Side-chain swaps in a minibinder against ribonuclease P protein

The surface covered by the binder was a shallow hydrophobic patch ringed by arginines and lysines, on the protein component of ribonuclease P from Actinomycetes. A structure prediction model produced every structure and binding outcome described here, and none was measured.

Target sequence: MLPAGNRLRRSQDFTLAVRRGRRAGRPLLVVYLYPGPAAEPSAPGHAARCDRSDSHPHAVENRELPPRAGFVVSKAIGGAVVRNRVKRRLRHLVRECLDQLPRGSLLVVRALPAAANASYQELAADLDAALRRLLSPKRQGRSA

Starting binder, 69 residues: PIDIKRLIKIARQMPPKEGLKYVLLIMELILENEDEDDADDNMDAALDLYDAFRALAGGGDDDDDDDDD

Co-folded model of the target and the binder:
């Protein structure tokens, strides 16, 4: 079980992860990661120009929060026993990687139907592959 | 009670750029108004639709799909 401080609880934070985050699809799961304001591109020289309060309400509190995660495991995965098992495994896997995630980051993990019959190690491998992709800089850094 | 499945059905008929905005609102409604089991089912459908609209709107970069490299 994830600690309460690492649970994605606000609906707006969930949609922020989807809207502003990067998406990585794997055979067993899909990951959406918004790396948070510390990882967003910003103009260099913030401290060199002037110190002013940011008045962007959507970003201010996220800078000081730990990483937070939410999970989506639908009935397409199987019955309640299977879904609860998959969700529990995904929560445990994410708990094991919280220290790799930036502060203020928002993570959404969505299980795909193949996850129902996957081993714990296969789920771990897909999650790790997705996170390695999403936490790496893009080759050009331009996304328009 | 809010009929999330009807909202998703309506959103499927929208042009992609408008659909993106509406599906984000539907996701917030799901998370605020439904129990966990219904929320996950409706969120799964909403995420599929959001990802489809994002692809159709041409708003993604190289990483907006599960096919990279």
């Amino acid at each position: 079980m994830l600690p309460a401080g690492n649970r994605l609880r606000r609906s707006q934070d969930f949609t922020l992860a989807v809207r502003r985050g990067r998406r990585a699809g794997r055979p067993l799961l899909v990951v959406y990661l918004y790396p948070g304001p510390a990882a967003e591109p910003s103009a260099p020289g913030h401290a060199a120009r002037c110190d002013r309060s940011d008045s962007h309400p959507h970003a201010v509190e996220n800078r000081e929060l730990p990483p937070r995660a939410g999970f989506v495991v639908s009935k397409a995965i199987g019955g309640a026993v299977v879904r609860n098992r998959v969700k529990r495994r995904l929560r445990h896997l994410v708990r094991e990687c919280l220290d790799q995630l930036p502060r203020g980051s928002l993570l959404v993990v969505r299980a795909l139907p193949a996850a129902a019959n996957a081993s714990y190690q296969e789920l771990a491998a897909d999650l790790d592959a997705a996170l390695r992709r999403l936490l790496s800089p893009k080759r050009q850094g331009r996304s328009a | 009670p809010i009929d999330i499945k009807r909202l998703i059905k309506i959103a499927r008929q929208m042009p992609p750029k408008e659909g993106l905005k509406y599906v984000l609102l539907i996701m917030e409604l799901i998370l605020e108004n439904e129990d966990e089991d219904d929320a996950d089912d409706n969120m799964d459908a909403a995420l599929d639709l959001y990802d489809a609209f994002r692809a159709l709107a041409g708003g993604g970069d190289d990483d907006d799909d599960d096919d990279d490299d």

The binder's second helix lay along the target helix bearing S11, F14, T15 and V18. Its third helix placed M43 and L47 on the hydrophobic patch and directed acidic side chains at the target's R23, K75, K87 and R110. An aspartate-rich tail trailed toward the target's R22 and R133. Each candidate was made from the best design so far and compared with it, and all swaps refer to the binder.

1. The predicted verdict on E28D with D40E was reduced binding. The shorter D28 lost the hydrogen bond to the target's T15 and only grazed that helix, while the binder's E32 let go of target S11. E40 kept the backbone hydrogen bond to target V73 and the salt bridge to K87, though it left V72. The shortening at 28 seemed the likelier cause, and neither swap was kept.

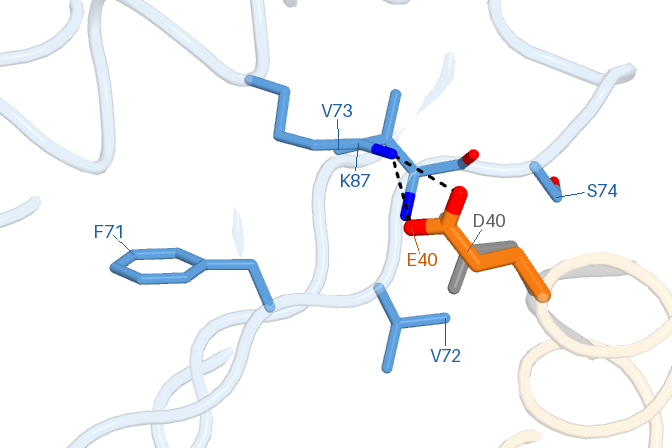
D40E beside target V72, V73 and K87, with the old side chain gray, the new one orange and target residues blue, as in all close-ups. Only one of the repeated predictions is pictured each time, with dashes for its possible hydrogen bonds; only those that persist from model to model count as bonds in the text.

2. D37Q, L47D and D51Y together were expected to weaken binding severely, and no reliable complex emerged. D37 had paired with the target's R83, L47 had rested on its V18, Y32 and R110, and D51 had bonded to its R23 and Y32. Burying a carboxylate in place of leucine and removing those salt bridges were both plausible causes. The candidate was dropped.

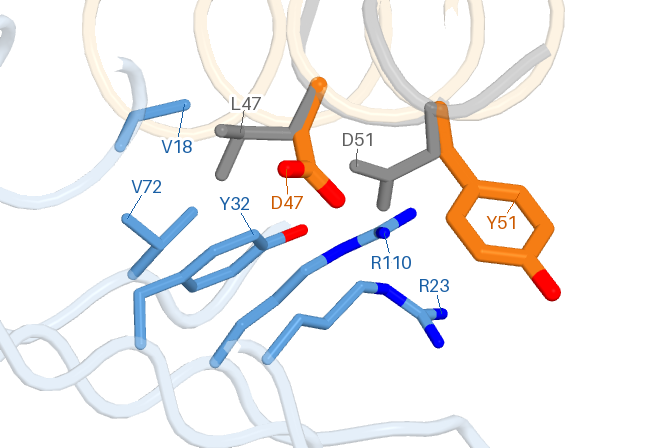
L47D and D51Y laid onto the earlier design's pose, near target V18, R23, Y32 and R110.

3. Once E32K, D40M and D61H were introduced, the modelled interaction persisted essentially unaltered. K32 lost the hydrogen bond to target S11, and H61 had no regular partner. M40 gave up the polar bonds to target V73 and K87 but still lay against V72 and V73, suggesting that nonpolar contact could compensate here. The starting design was retained.

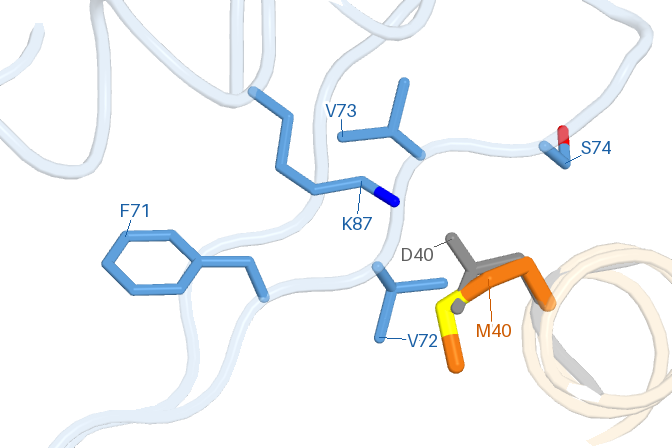
D40M beside target V72, V73 and K87.

4. For the variant carrying L31M and E34R, binding was expected to increase relative to the best design so far. M31 covered the target's S11 and F14, as leucine had. Whereas E34 had made no lasting contact, R34 hydrogen-bonded to the backbone of target R9, despite their like charges. That bond may have helped, as may a new salt bridge from binder D65 to target R22, although binder D37 lost target R83. Both swaps were carried forward.

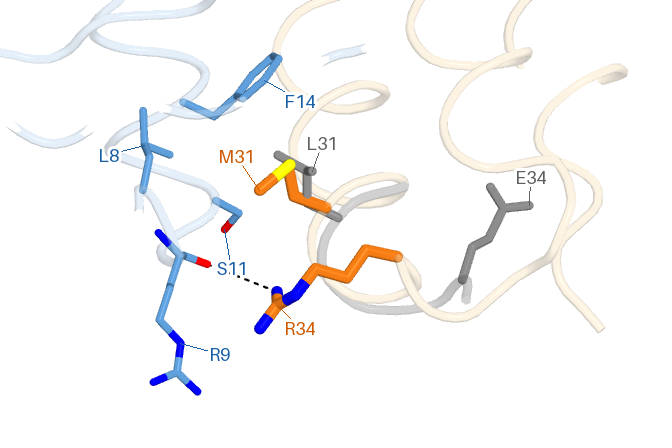
L31M and E34R beside target L8, R9, S11 and F14.

5. Following Y50N and D64E, the complex was predicted to be less stable. N50 still touched the target's V18, but offered less nonpolar surface than an aromatic ring. E64 lost the contact D64 had made with target K138, the binder shifted, and its D65 parted from target R22. Either swap could have been responsible, and both were discarded.

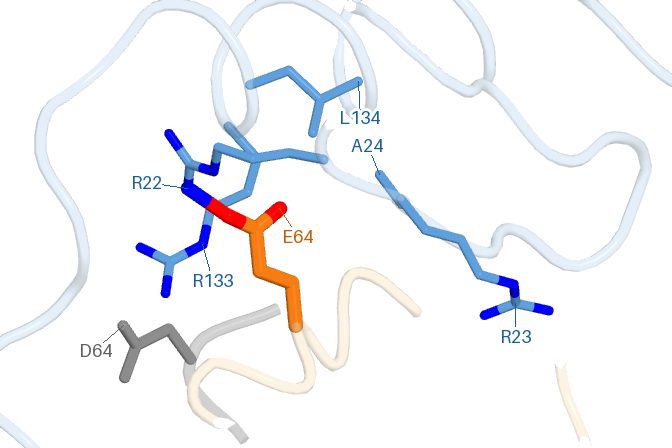
D64E with the old binder laid onto the new pose, near target R22, R23 and R133.

6. The computed verdict on E28Y, D40E and D67A was improved binding. Y28 traded the glutamate's contacts with target T15 for packing against S11 and Q12, and the binder's E32 settled more closely on S11. E40 preserved the bonds to target V73 and K87, while position 67 had no steady partner before or after. The broad tyrosine ring was a plausible source of the gain, though it was not tested alone. This became the best design so far.

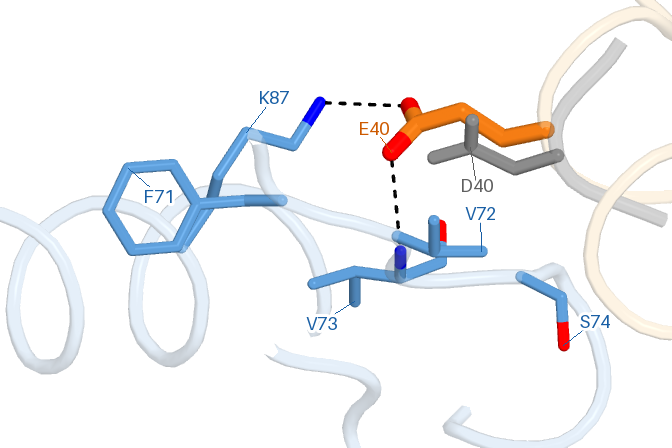
D40E beside target V73, S74 and K87.

7. E40D with D63A was expected to leave binding much as it was. D40 bonded to the target's V73 and K87 just as glutamate had, so either length of acid appeared to serve. A63 lost the salt bridge to target R22 and the contact with R133 at no evident net cost. Neither swap was adopted.

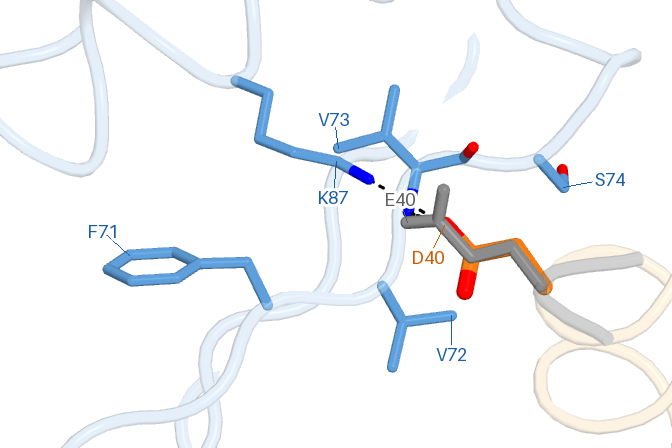
E40D beside target V72, V73 and K87.

8. Once Y28S, R34Q and D44T were introduced, the predicted interaction weakened. The small S28 only brushed the target helix, and Q34 lost the backbone bond to target R9. T44 still touched target S74, but lacked the aspartate's hydrogen bonds and its salt bridge to R110. The binder's E32 also released target S11. With losses at every altered position, none could be singled out, and the candidate was set aside.

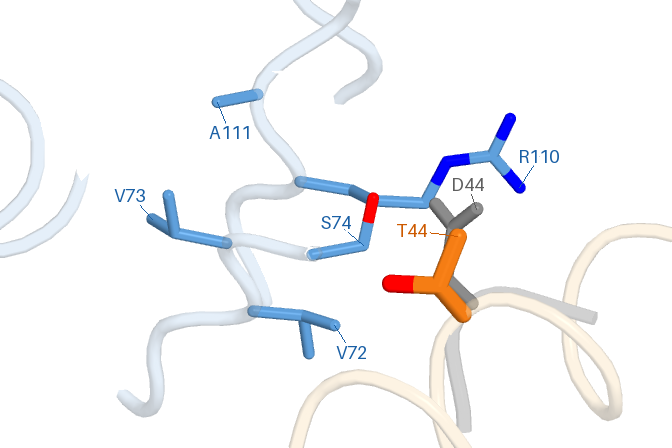
D44T beside target S74, R110 and A111.

9. For the variant with E32L, D41Q and D44E, binding was expected to fall far below that of the best design so far. L32 lost the side-chain hydrogen bond to target S11 but kept the backbone one. E44 still bonded to target S74 and paired with R110, though without the backbone hydrogen bond. Q41 surrendered both the salt bridge and the backbone bond to target K75. Since position 32 had tolerated lysine in candidate 3, the swaps at 41 and 44 were the stronger suspects. None was kept.

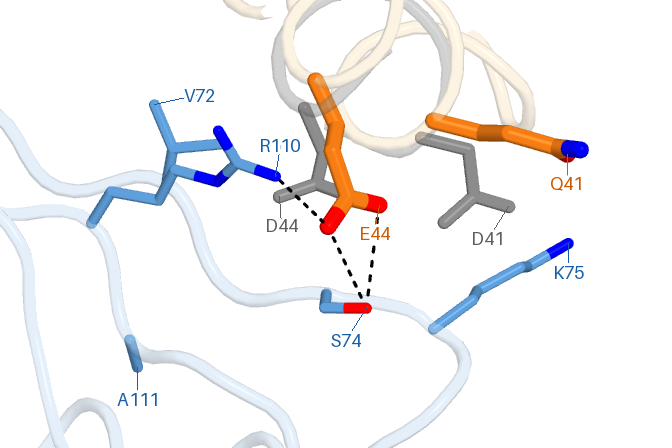
D44E and D41Q beside target S74, K75 and R110.

10. Following M31R, E32R and D51N, the predicted complex was far less stable, with no dependable binding arrangement. M31 had covered the target's F14, E32 had bonded to its S11, and D51 now bridged its R23 and R110. Adding arginines and neutralizing an acid probably suited this positively charged surface poorly. The candidate was rejected.

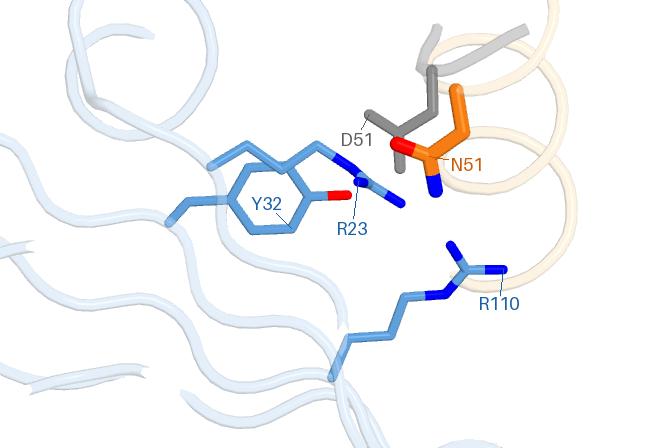
D51N laid onto the earlier design's pose, near target R23, Y32 and R110.

11. The predicted verdict on R34N, D48G and D51E was greatly reduced binding. N34 no longer reached the target's R9. E51 kept its bonds to target R23 and Y32, but both it and G48 lost their salt bridges to R110. Leaving that arginine short of acidic partners may have been costly, and glycine may also have loosened the helix. The swaps were not retained.

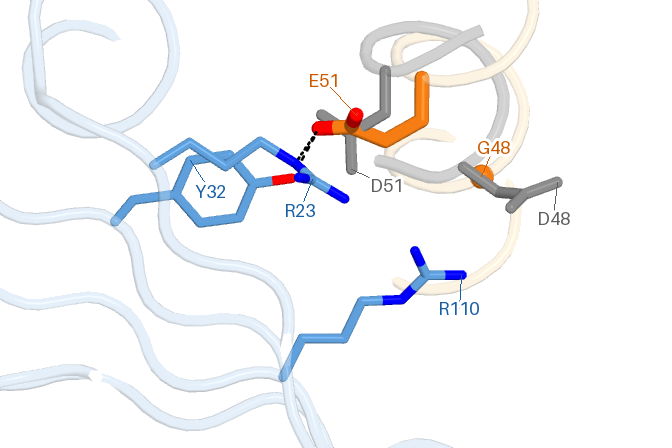
D51E and D48G beside target R23, Y32 and R110.

12. E32Q, E40A and L47R were expected to weaken binding drastically, and the binder found no convincing position. E32 had held target S11, and E40 had held V73 and K87. L47 had sat among the target's F14, V18, Y32, V72 and R110, where arginine would bury a charge beside another positive one. Positions 32 and 40 had tolerated losing their acids before, which pointed toward L47R. This candidate too was dropped.

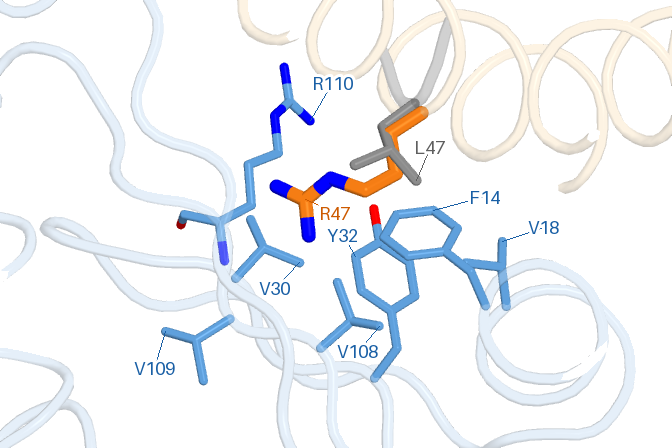
L47R laid onto the earlier design's pose, near target F14, V18, Y32 and R110.

13. Once R54K, D64E and D65T were introduced, the computed interaction remained about as strong. Position 54 made only glancing contact with the target as either arginine or lysine. E64 and T65 skimmed the region around target R23, replacing residues that had likewise held little. The best design so far was unchanged.

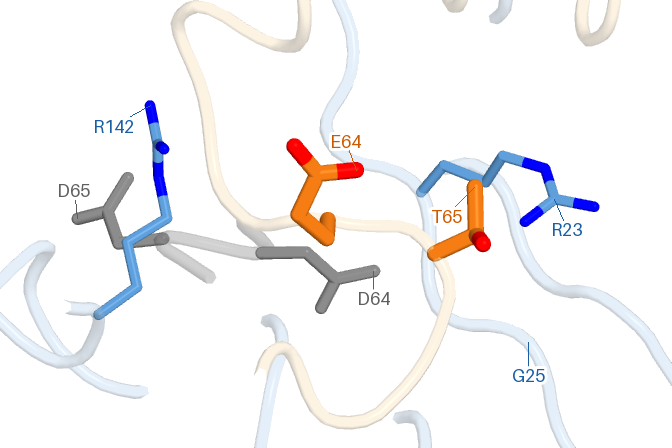
D65T and D64E with the old binder laid onto the new pose, near target R23, G25 and R142.

14. For the D51R and R54Q variant, binding was expected to decrease sharply. R51 lost the salt bridges to the target's R23 and R110 and the hydrogen bond to its Y32, and instead pressed a like charge against R23. Q54 gave up only marginal contacts, so the charge reversal at 51 was the probable cause. Both swaps were discarded.

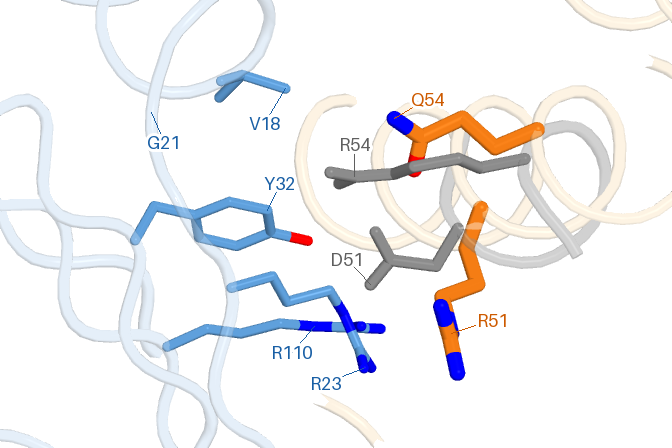
D51R and R54Q beside target V18, R23, Y32 and R110.

15. Following D41H, D62E and D63Y, the modelled complex was less stable. H41 lay against target K75 without the salt bridge or backbone bond. E62 lost a backbone bond to target K138, and Y63 lost R22 and R133. Removing D63 had been tolerated in candidate 7, whereas losing D41 had also accompanied the decline in candidate 9, which suggested that the K75 pairing mattered. None was carried forward.

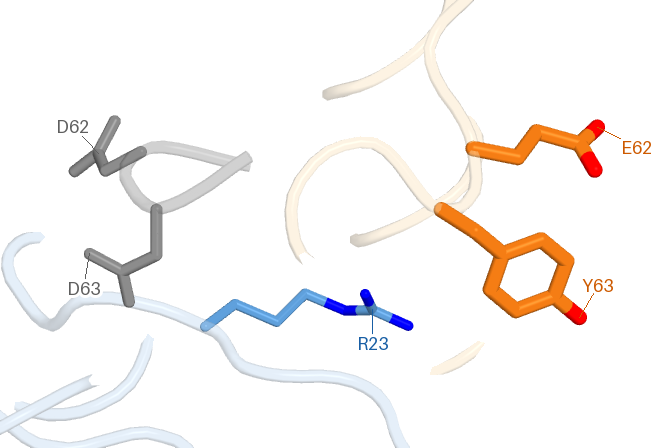
D63Y and D62E with the old binder laid onto the new pose, near target R23.

16. The computed verdict on M31Q with D68R was essentially unchanged binding. Q31 still covered the target's S11 and F14 and added a hydrogen bond to the R9 backbone, so a neutral polar side chain apparently fitted here. Position 68 had no steady partner with either charge. The swaps were not adopted.

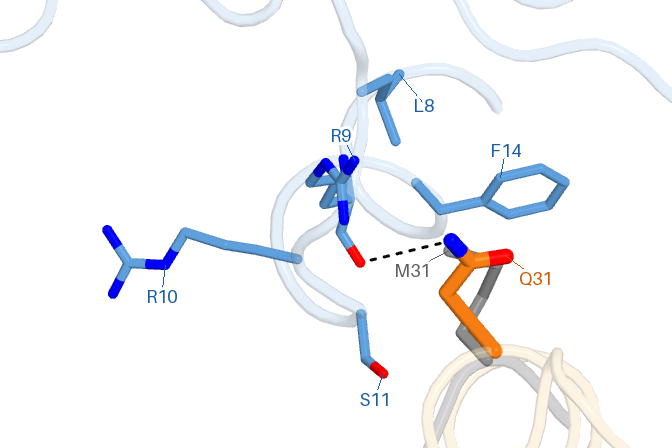
M31Q beside target R9, S11 and F14.

17. D65E with D68S was expected to leave binding about level. E65 gained a salt bridge to the target's R23, while position 68 remained unengaged. The new pairing brought no evident benefit, perhaps because the tail was mobile and exposed to solvent. The best design so far stood.

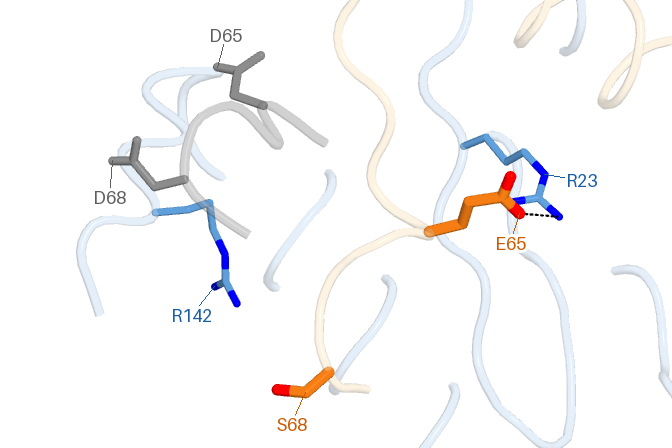
D65E and D68S with the old binder laid onto the new pose, near target R23 and R142.

The best design overall was candidate 6, carrying E28Y, L31M, E34R, D40E and D67A. It had a confidently modelled interface and was predicted to bind far better than the starting design.

Final sequence: PIDIKRLIKIARQMPPKEGLKYVLLIMYLIMENRDEDDAEDNMDAALDLYDAFRALAGGGDDDDDDADD

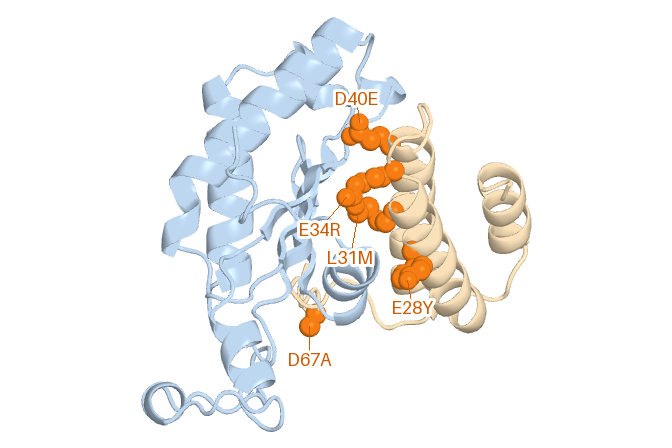
The final complex, with the target pale blue, the binder pale orange and side chains that differ from the start as orange spheres.

Although the swaps always came in groups, the predictions consistently favored a hydrophobic center bordered by acids. Binder M43 and L47 covered the patch around the target's F14, V18 and V72, with Y50 alongside. Aspartate was favored at binder position 41 for target K75, at 44 for S74 and R110, at 48 for R110, and at 51 for R23, Y32 and R110. Near the target's R9 to F14, the preferred combination was tyrosine at 28, an uncharged side chain such as methionine or glutamine at 31, and arginine at 34 reaching the target backbone. Position 40 accepted either acid or methionine, and extra salt bridges from the tail offered little. The predictions argued against any charge at 47, a short side chain at 28, and the loss of the aspartates at 41, 44, 48 and 51, especially a reversal of charge at 51.